Substitutions in a minibinder designed against a Pirellulaceae DUF4174 domain-containing protein

The target is a DUF4174 domain-containing protein from Pirellulaceae.

Target sequence: MDRSARCILYETHPYWAPRLRAVAPMSAGFIEARIASEVDKLLAEESDRLLLIALRQAMSASQCAARLRQAAQAHVRWPNCQVLLLLDEEMEAWHHASFEMGSGLVFIGSQAVPRLAKTIDRLLKAFPSSEETTEVQDPLDWLPW

Starting binder sequence: MSNMEKLDILMKNYMDFMVRMYAEAKTASDEEYEEIMDKIYEHQKKSKESFSKVLKELNKEELKEFKKRAKSFAKQALEQMDKIERR

Co-folded model of the target and the binder:
Amino acid sequence: MDRSARCILYETHPYWAPRLRAVAPMSAGFIEARIASEVDKLLAEESDRLLLIALRQAMSASQCAARLRQAAQAHVRWPNCQVLLLLDEEMEAWHHASFEMGSGLVFIGSQAVPRLAKTIDRLLKAFPSSEETTEVQDPLDWLPW
Amino acid sequence: MSNMEKLDILMKNYMDFMVRMYAEAKTASDEEYEEIMDKIYEHQKKSKESFSKVLKELNKEELKEFKKRAKSFAKQALEQMDKIERR
Repeated sequence: MDRSARCILYETHPYWAPRLRAVAPMSAGFIEARIASEVDKLLAEESDRLLLIALRQAMSASQCAARLRQAAQAHVRWPNCQVLLLLDEEMEAWHHASFEMGSGLVFIGSQAVPRLAKTIDRLLKAFPSSEETTEVQDPLDWLPW
Repeated sequence: MSNMEKLDILMKNYMDFMVRMYAEAKTASDEEYEEIMDKIYEHQKKSKESFSKVLKELNKEELKEFKKRAKSFAKQALEQMDKIERR
């Protein structure tokens, strides 16, 4: 696991992770976390991160609410952390709550993956430690890492 | 063996590995999941090294062809990952 990656993907089952790895240009690494305490530990070590929190169709309403509370608490505790909410296509009803609890960045359904990947790359470039960007595409970045 | 043939083999081997890892990850315990992620990280690191060696040898024509194949490969990869999710 590349623990230096600035992007944290929090999901119980690997749904978004393999899809993000499959989309080009997808060069930024991310850390896959399955439990809340792992997320908290990572944010305590470095808070300038993107936090992607998945809400899944199979989750109970109380589980979804808990993840939204985590998103809101993360934003308060770590103001530099950008929180993105990733919803299954069937979870439109959670859109409003997700928009209010996160950084206003909500992605719904797997068809949003290309736009999500592009948004991740854009937001990661805003971090000071990643200012050494190149304008020239690295051919490695054409592959689904 | 041509550079493009080498790249095709590398892409196939990488995808086969990733499909296997994510299929295993669906039913993994928290501890097994961490081990799978470590395997993915190490394999990606080694694969990037292997790809870089071949990519450095490509001329302009080959690089354009690789871009087309990589785009097609990424599309196939997304389809493969969708199949893993359906159970």

Structures and binding changes alike are computed predictions, not laboratory measurements.

The first mutant has glutamate in place of binder Arg87, a terminal residue whose contacts are unknown because the starting design cannot be reliably placed on the target. It is predicted to be a comparable hit to the starting design, which remains the current lead. Its placement is also uncertain, so no contacts explain the result.

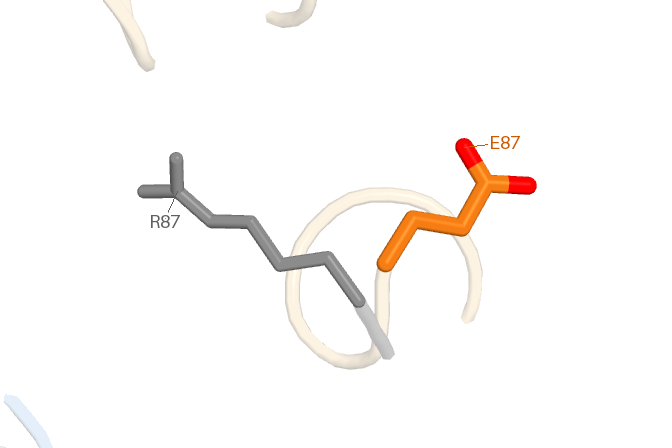
Glutamate (orange) in place of binder Arg87 (gray), with no target residue (blue in other close-ups) near enough to draw. Dashes in these pictures mark polar contacts in a single prediction; the text counts only contacts that most of the models share.

The next mutant has methionine in place of Phe51 in binder helix 2, with valine in place of Ala74 and proline in place of Glu85 in helix 3, all without assignable contacts. Against the current lead, it is predicted to be a poorer binder and is dropped. Its placement stays unresolved. Proline may disturb the end of the helix, but its effect is not isolated.

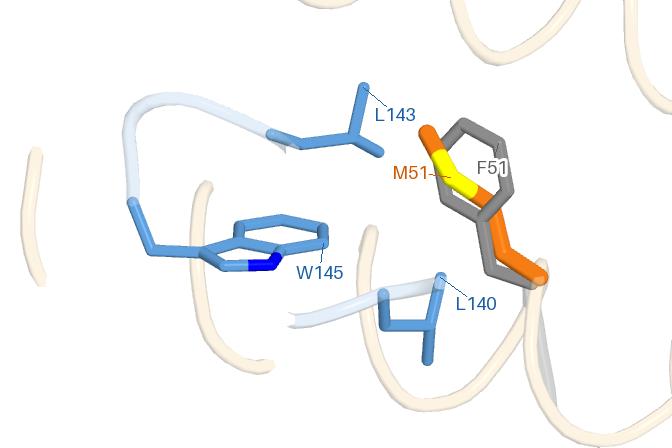
Methionine in place of binder Phe51, with target Leu140, Leu143 and Trp145.

Glutamate in place of Gln44 in helix 2 is paired with threonine in place of Ala74, again at binder positions without known contacts. In the prediction, this mutant appears to bind more tightly, and it becomes the current lead. Binder Glu44 forms a salt bridge with target Arg34 and rests against target Pro14 and Trp145. Binder Thr74 hydrogen-bonds to the backbone of target Trp142 and meets target Pro144. Either polar interaction, or both, could help fix the binder's orientation.

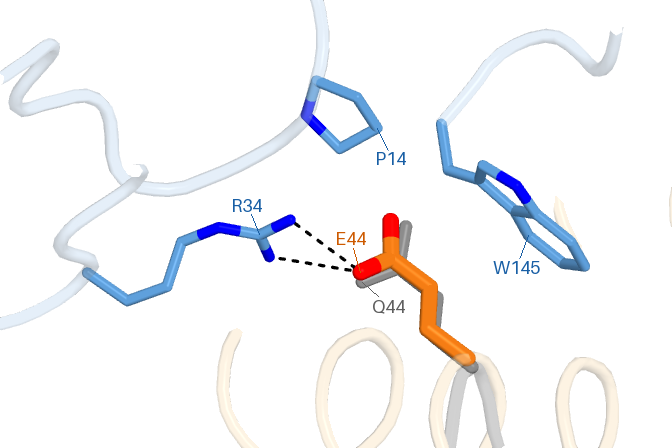
Glutamate in place of binder Gln44, with target Pro14, Arg34 and Trp145.

Glutamine is tried in place of binder Met81, a helix 3 residue with no consistent target contact. Binding is expected to improve greatly, and this mutant becomes the current lead. Gln81 hydrogen-bonds to target Arg19 and the backbone of target Pro14. It also lies against target Tyr15, which gains a hydrogen bond from binder Asp82. The amide probably suits this site because, unlike methionine, it readily donates and accepts hydrogen bonds.

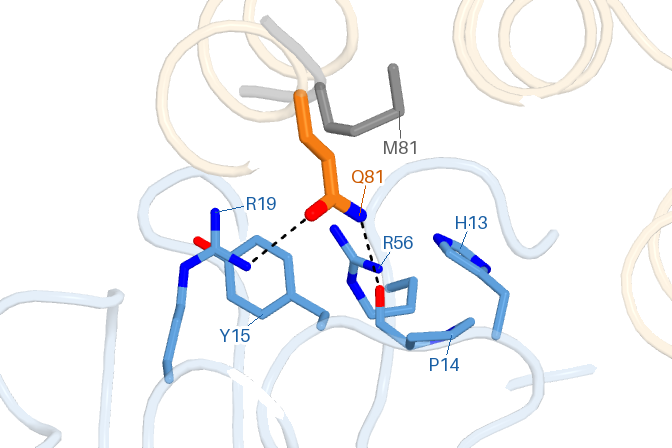
Glutamine in place of binder Met81, with target His13, Pro14, Tyr15, Arg19 and Arg56.

The binder next receives glutamine in place of Tyr33, tyrosine in place of Ile40 and aspartate in place of Glu85. In helix 2, Tyr33 hydrogen-bonds to target Thr12 and covers target Ala58 and Met59, while Ile40 touches target His13. Glu85 hydrogen-bonds to that histidine and forms a salt bridge with target Arg56. The substitutions would seem to leave predicted affinity much lower and are dropped. Binder Tyr40 reaches target His13 and Pro14, but binder Gln33 and Asp85 only graze the surface, suggesting that they are too short to preserve the earlier interactions.

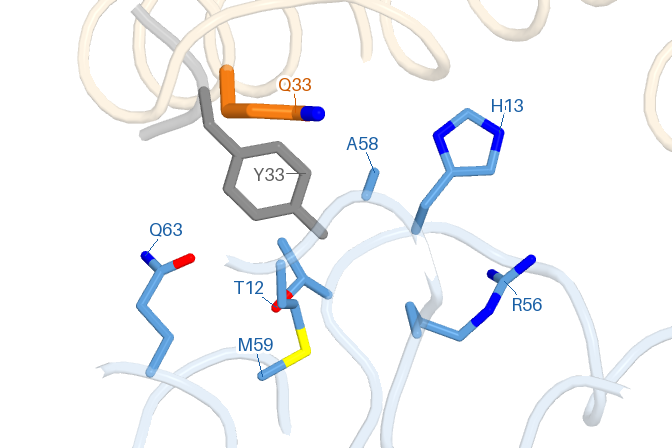
Glutamine in place of binder Tyr33, with target Thr12, His13, Ala58 and Met59.

Another mutant has tyrosine in place of binder Met37, isoleucine in place of Leu63 and asparagine in place of Phe73. Met37, in helix 2, touches target Thr12 and His13. In helix 3, Leu63 touches target Pro139 and Trp142, and Phe73 touches target Leu143 and Pro144. The combination hurts computed binding and is discarded. Tyr37 adds a hydrogen bond to target His13, but Ile63 loses target Pro139 and Asn73 makes no lasting contact. The lost nonpolar packing plausibly outweighs the new bond.

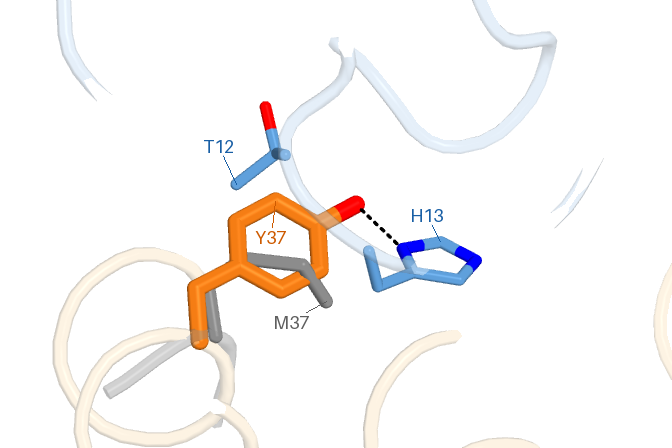
Tyrosine in place of binder Met37, with target Thr12 and His13.

Lysine is introduced in place of binder Tyr14, a helix 1 residue lying against target Trp145. The mutant is modelled as a comparable hit to the current lead, which is retained. The binder sits differently, however, with Lys14 brushing target Arg21, Val23, Pro25 and Met26, so the result does not show that lysine is tolerated beside the tryptophan.

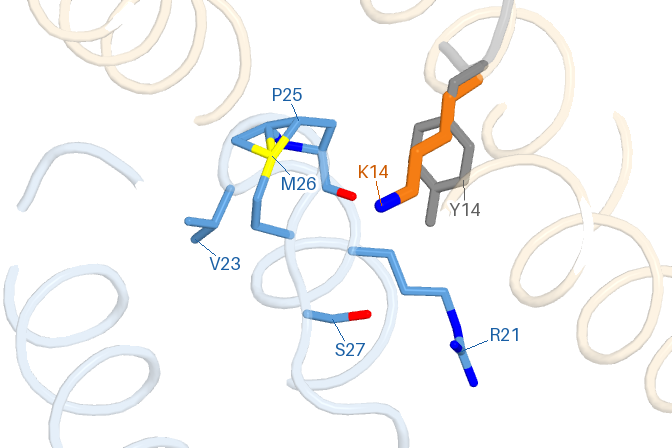
Lysine in place of binder Tyr14, with target Arg21, Val23, Pro25 and Met26.

Serines in place of binder Ile40 and Glu85, both partners of target His13, accompany methionine in place of Leu78, which contacts target Pro18 and Arg19 from helix 3. The set is predicted to leave a poorer binder and is not kept. Met78 preserves the leucine's contacts, whereas both serines scarcely reach the target and the salt bridge to target Arg56 disappears. The shortened side chains are the likelier cause.

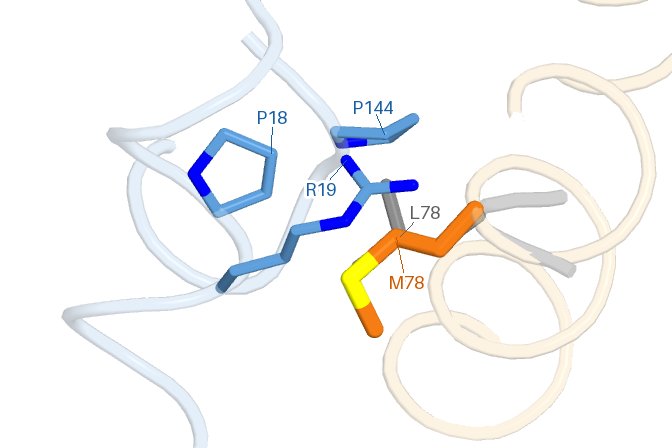
Methionine in place of binder Leu78, with target Pro18, Arg19 and Pro144.

Aspartate in place of binder Tyr33 alone removes the ring that meets target Thr12, Ala58 and Met59. The modelled binder appears to bind far less tightly, and the tyrosine stays. Asp33 finds no steady partner, and binder Glu34 loses its hydrogen bond to target Gln63. A short, charged side chain probably cannot replace the ring's packing, which may also explain much of the loss in the Gln33 mutant.

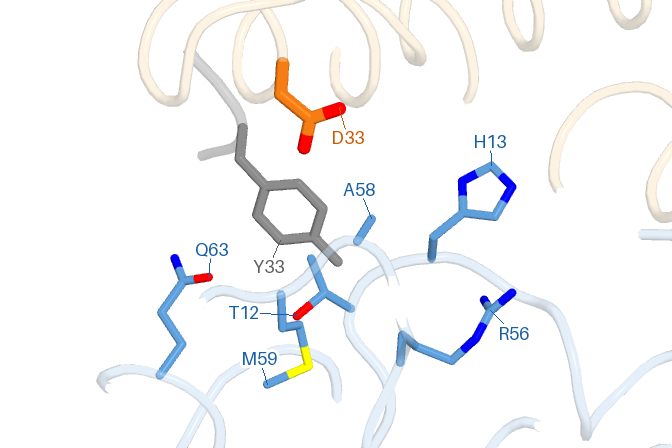
Aspartate in place of binder Tyr33, with target Thr12, Ala58, Met59 and Gln63.

Isoleucine is tried in place of binder Leu78, which lies on target Pro18 and Arg19 and hydrogen-bonds to the latter through its backbone. Binding is expected to stay about the same, and the current lead stands. Ile78 keeps the packing but not the hydrogen bond. Binder Gln81 and Asp82 release target Tyr15, while binder Tyr22 and Tyr41 gain hydrogen bonds to the target, so the changes may cancel.

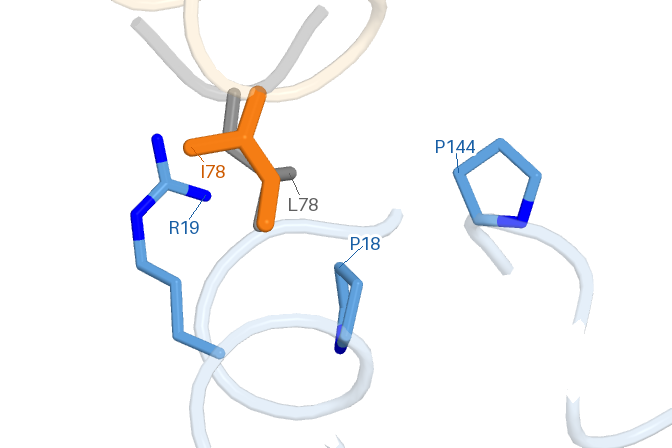
Isoleucine in place of binder Leu78, with target Pro18, Arg19 and Pro144.

Methionine in place of binder Tyr14, the neighbor of target Trp145, is combined with glutamine in place of Asp30, a helix 2 residue that hydrogen-bonds to target Ser60 and touches target Gln63. The pair would seem to leave predicted affinity lower and is dropped. Met14 contacts target Pro144 and Trp145, but Gln30 loses the serine bond, and binder Tyr33 slips off target Met59. Loosening around position 30 seems the more probable explanation.

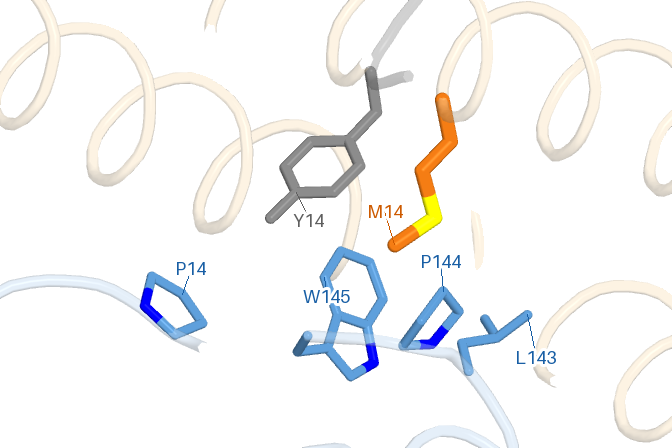
Methionine in place of binder Tyr14, with target Pro14, Leu143, Pro144 and Trp145.

The next mutant has serine in place of binder Asp30, glutamine in place of Met37 and histidine in place of Arg86. Asp30 bonds to target Ser60, Met37 covers target Thr12 and His13, and Arg86, in helix 3, forms salt bridges with target Glu89 and Glu90. The set hurts computed binding and is discarded. Gln37 hydrogen-bonds to target Thr12 and His13, and His86 to target Tyr15 and Glu90. These gains may not repay the loss of both salt bridges and the bond at position 30.

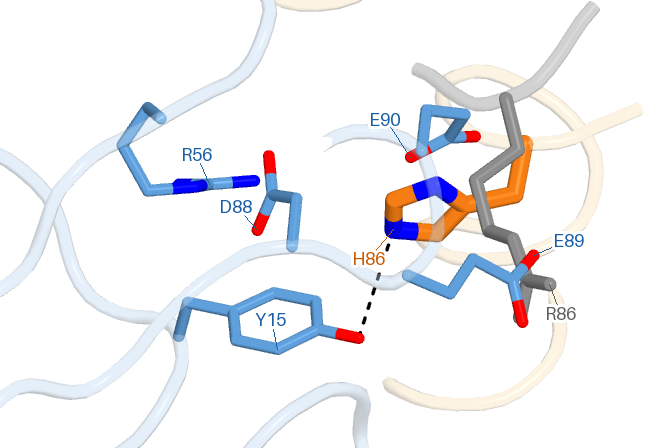
Histidine in place of binder Arg86, with target Tyr15, Asp88, Glu89 and Glu90.

The binder then receives glycine in place of Met37, lysine in place of Asp38 and histidine in place of Lys67. Met37 lies on target Thr12 and His13, Asp38 has no consistent partner, and Lys67, in helix 3, meets target Trp142. This mutant is a stronger predicted hit and becomes the current lead. His67 keeps the tryptophan contact, while Gly37 and Lys38 only skim the target. Binder Met18, Met21 and Tyr33 gain interactions with target Pro14, His13 and Thr12, respectively, although some others are lost. Removing bulk at position 37 may let this target loop settle closer, but no substitution can be credited alone.

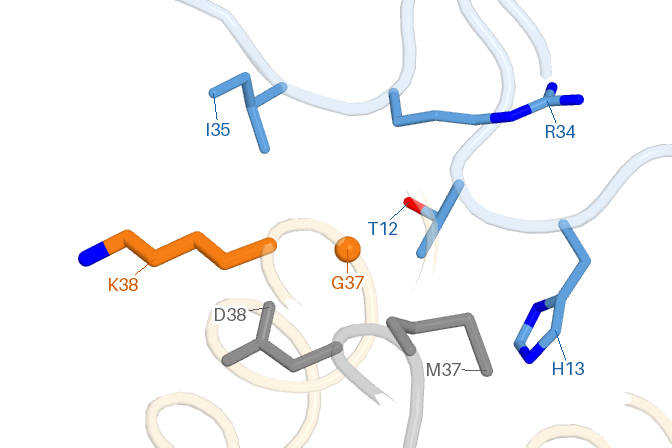
Glycine and lysine in place of binder Met37 and Asp38, with target Thr12, His13, Arg34 and Ile35.

Methionine returns in place of binder Gly37, which makes little contact, alongside arginine in place of His67 and proline in place of Ala70, both neighbors of target Trp142. The result is predicted to be a much poorer binder and is dropped. It can no longer be placed reliably, so its contacts are unknown. Proline lacks the backbone hydrogen that a helix needs and is a plausible cause within helix 3.

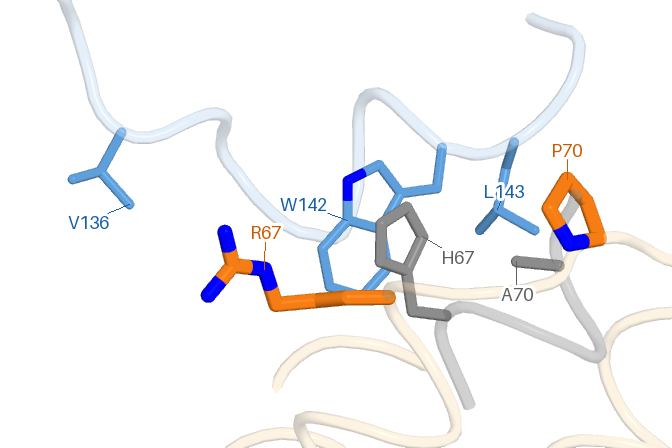
Arginine and proline in place of binder His67 and Ala70, with target Val136, Trp142 and Leu143.

Leucine in place of binder Tyr14, glutamine in place of His67 and aspartate in place of Glu85 alter the partners of target Trp145, Trp142 and Arg56, respectively. The modelled binder appears to bind about as tightly, and the current lead stands. Leu14 and Gln67 maintain the tryptophan contacts, suggesting that neither position needs a ring. Asp85 loses the salt bridge, perhaps offset by a new hydrogen bond from binder Tyr22 to target Arg56.

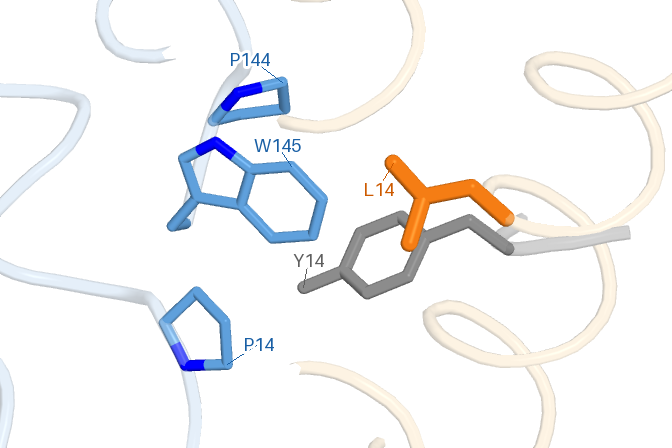
Leucine in place of binder Tyr14, with target Pro14, Pro144 and Trp145.

Another mutant has leucine in place of binder Lys48, tyrosine in place of Thr74 and tryptophan in place of Glu85. Lys48, in helix 2, forms a salt bridge with target Glu32 and touches target Leu140 and Trp145. Thr74 bonds to the backbone of target Trp142, and Glu85 pairs with target Arg56. The set greatly hurts computed binding and is discarded. Leu48 retains only target Trp145, Tyr74 lies on target Pro18, Leu143 and Pro144, and Trp85 meets target Ala58. This packing apparently cannot replace two salt bridges and a hydrogen bond.

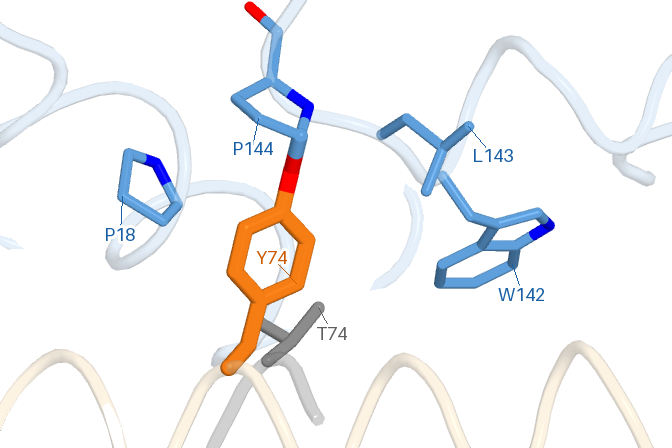
Tyrosine in place of binder Thr74, with target Pro18, Trp142, Leu143 and Pro144.

The best design carries Gly37, Lys38, Glu44, His67, Thr74 and Gln81. It has a confidently modelled interface and is predicted to bind far better than the starting design.

Final binder sequence: MSNMEKLDILMKNYMDFMVRMYAEAKTASDEEYEEIGKKIYEHEKKSKESFSKVLKELNKEELKEFHKRAKSFTKQALEQQDKIERR

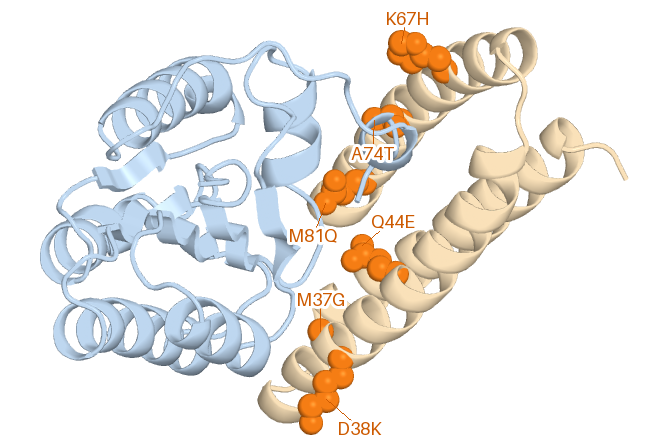
The final complex, with the target pale blue, the binder pale orange and side chains that differ from the start as orange spheres.

The predictions favor a binder with glutamine at position 81, bonding to target Pro14 and Arg19, and tyrosine at 33, against target Thr12 and Met59. Single substitutions support both choices. Combined substitutions suggest glutamate at 44 and lysine at 48 to complement target Arg34 and Glu32, threonine at 74 for the backbone of target Trp142, aspartate at 30 for target Ser60, and possibly little bulk at 37. The target's largely nonpolar stretch from Pro139 to Trp145 is covered by hydrophobic binder residues, including Phe51, Leu63 and Phe73, while binder positions 14 and 78 accept some variation. The predictions disfavor shorter polar residues at 33, proline in helix 3, and combinations that strip nonpolar packing or trade matched charges for hydrophobic bulk.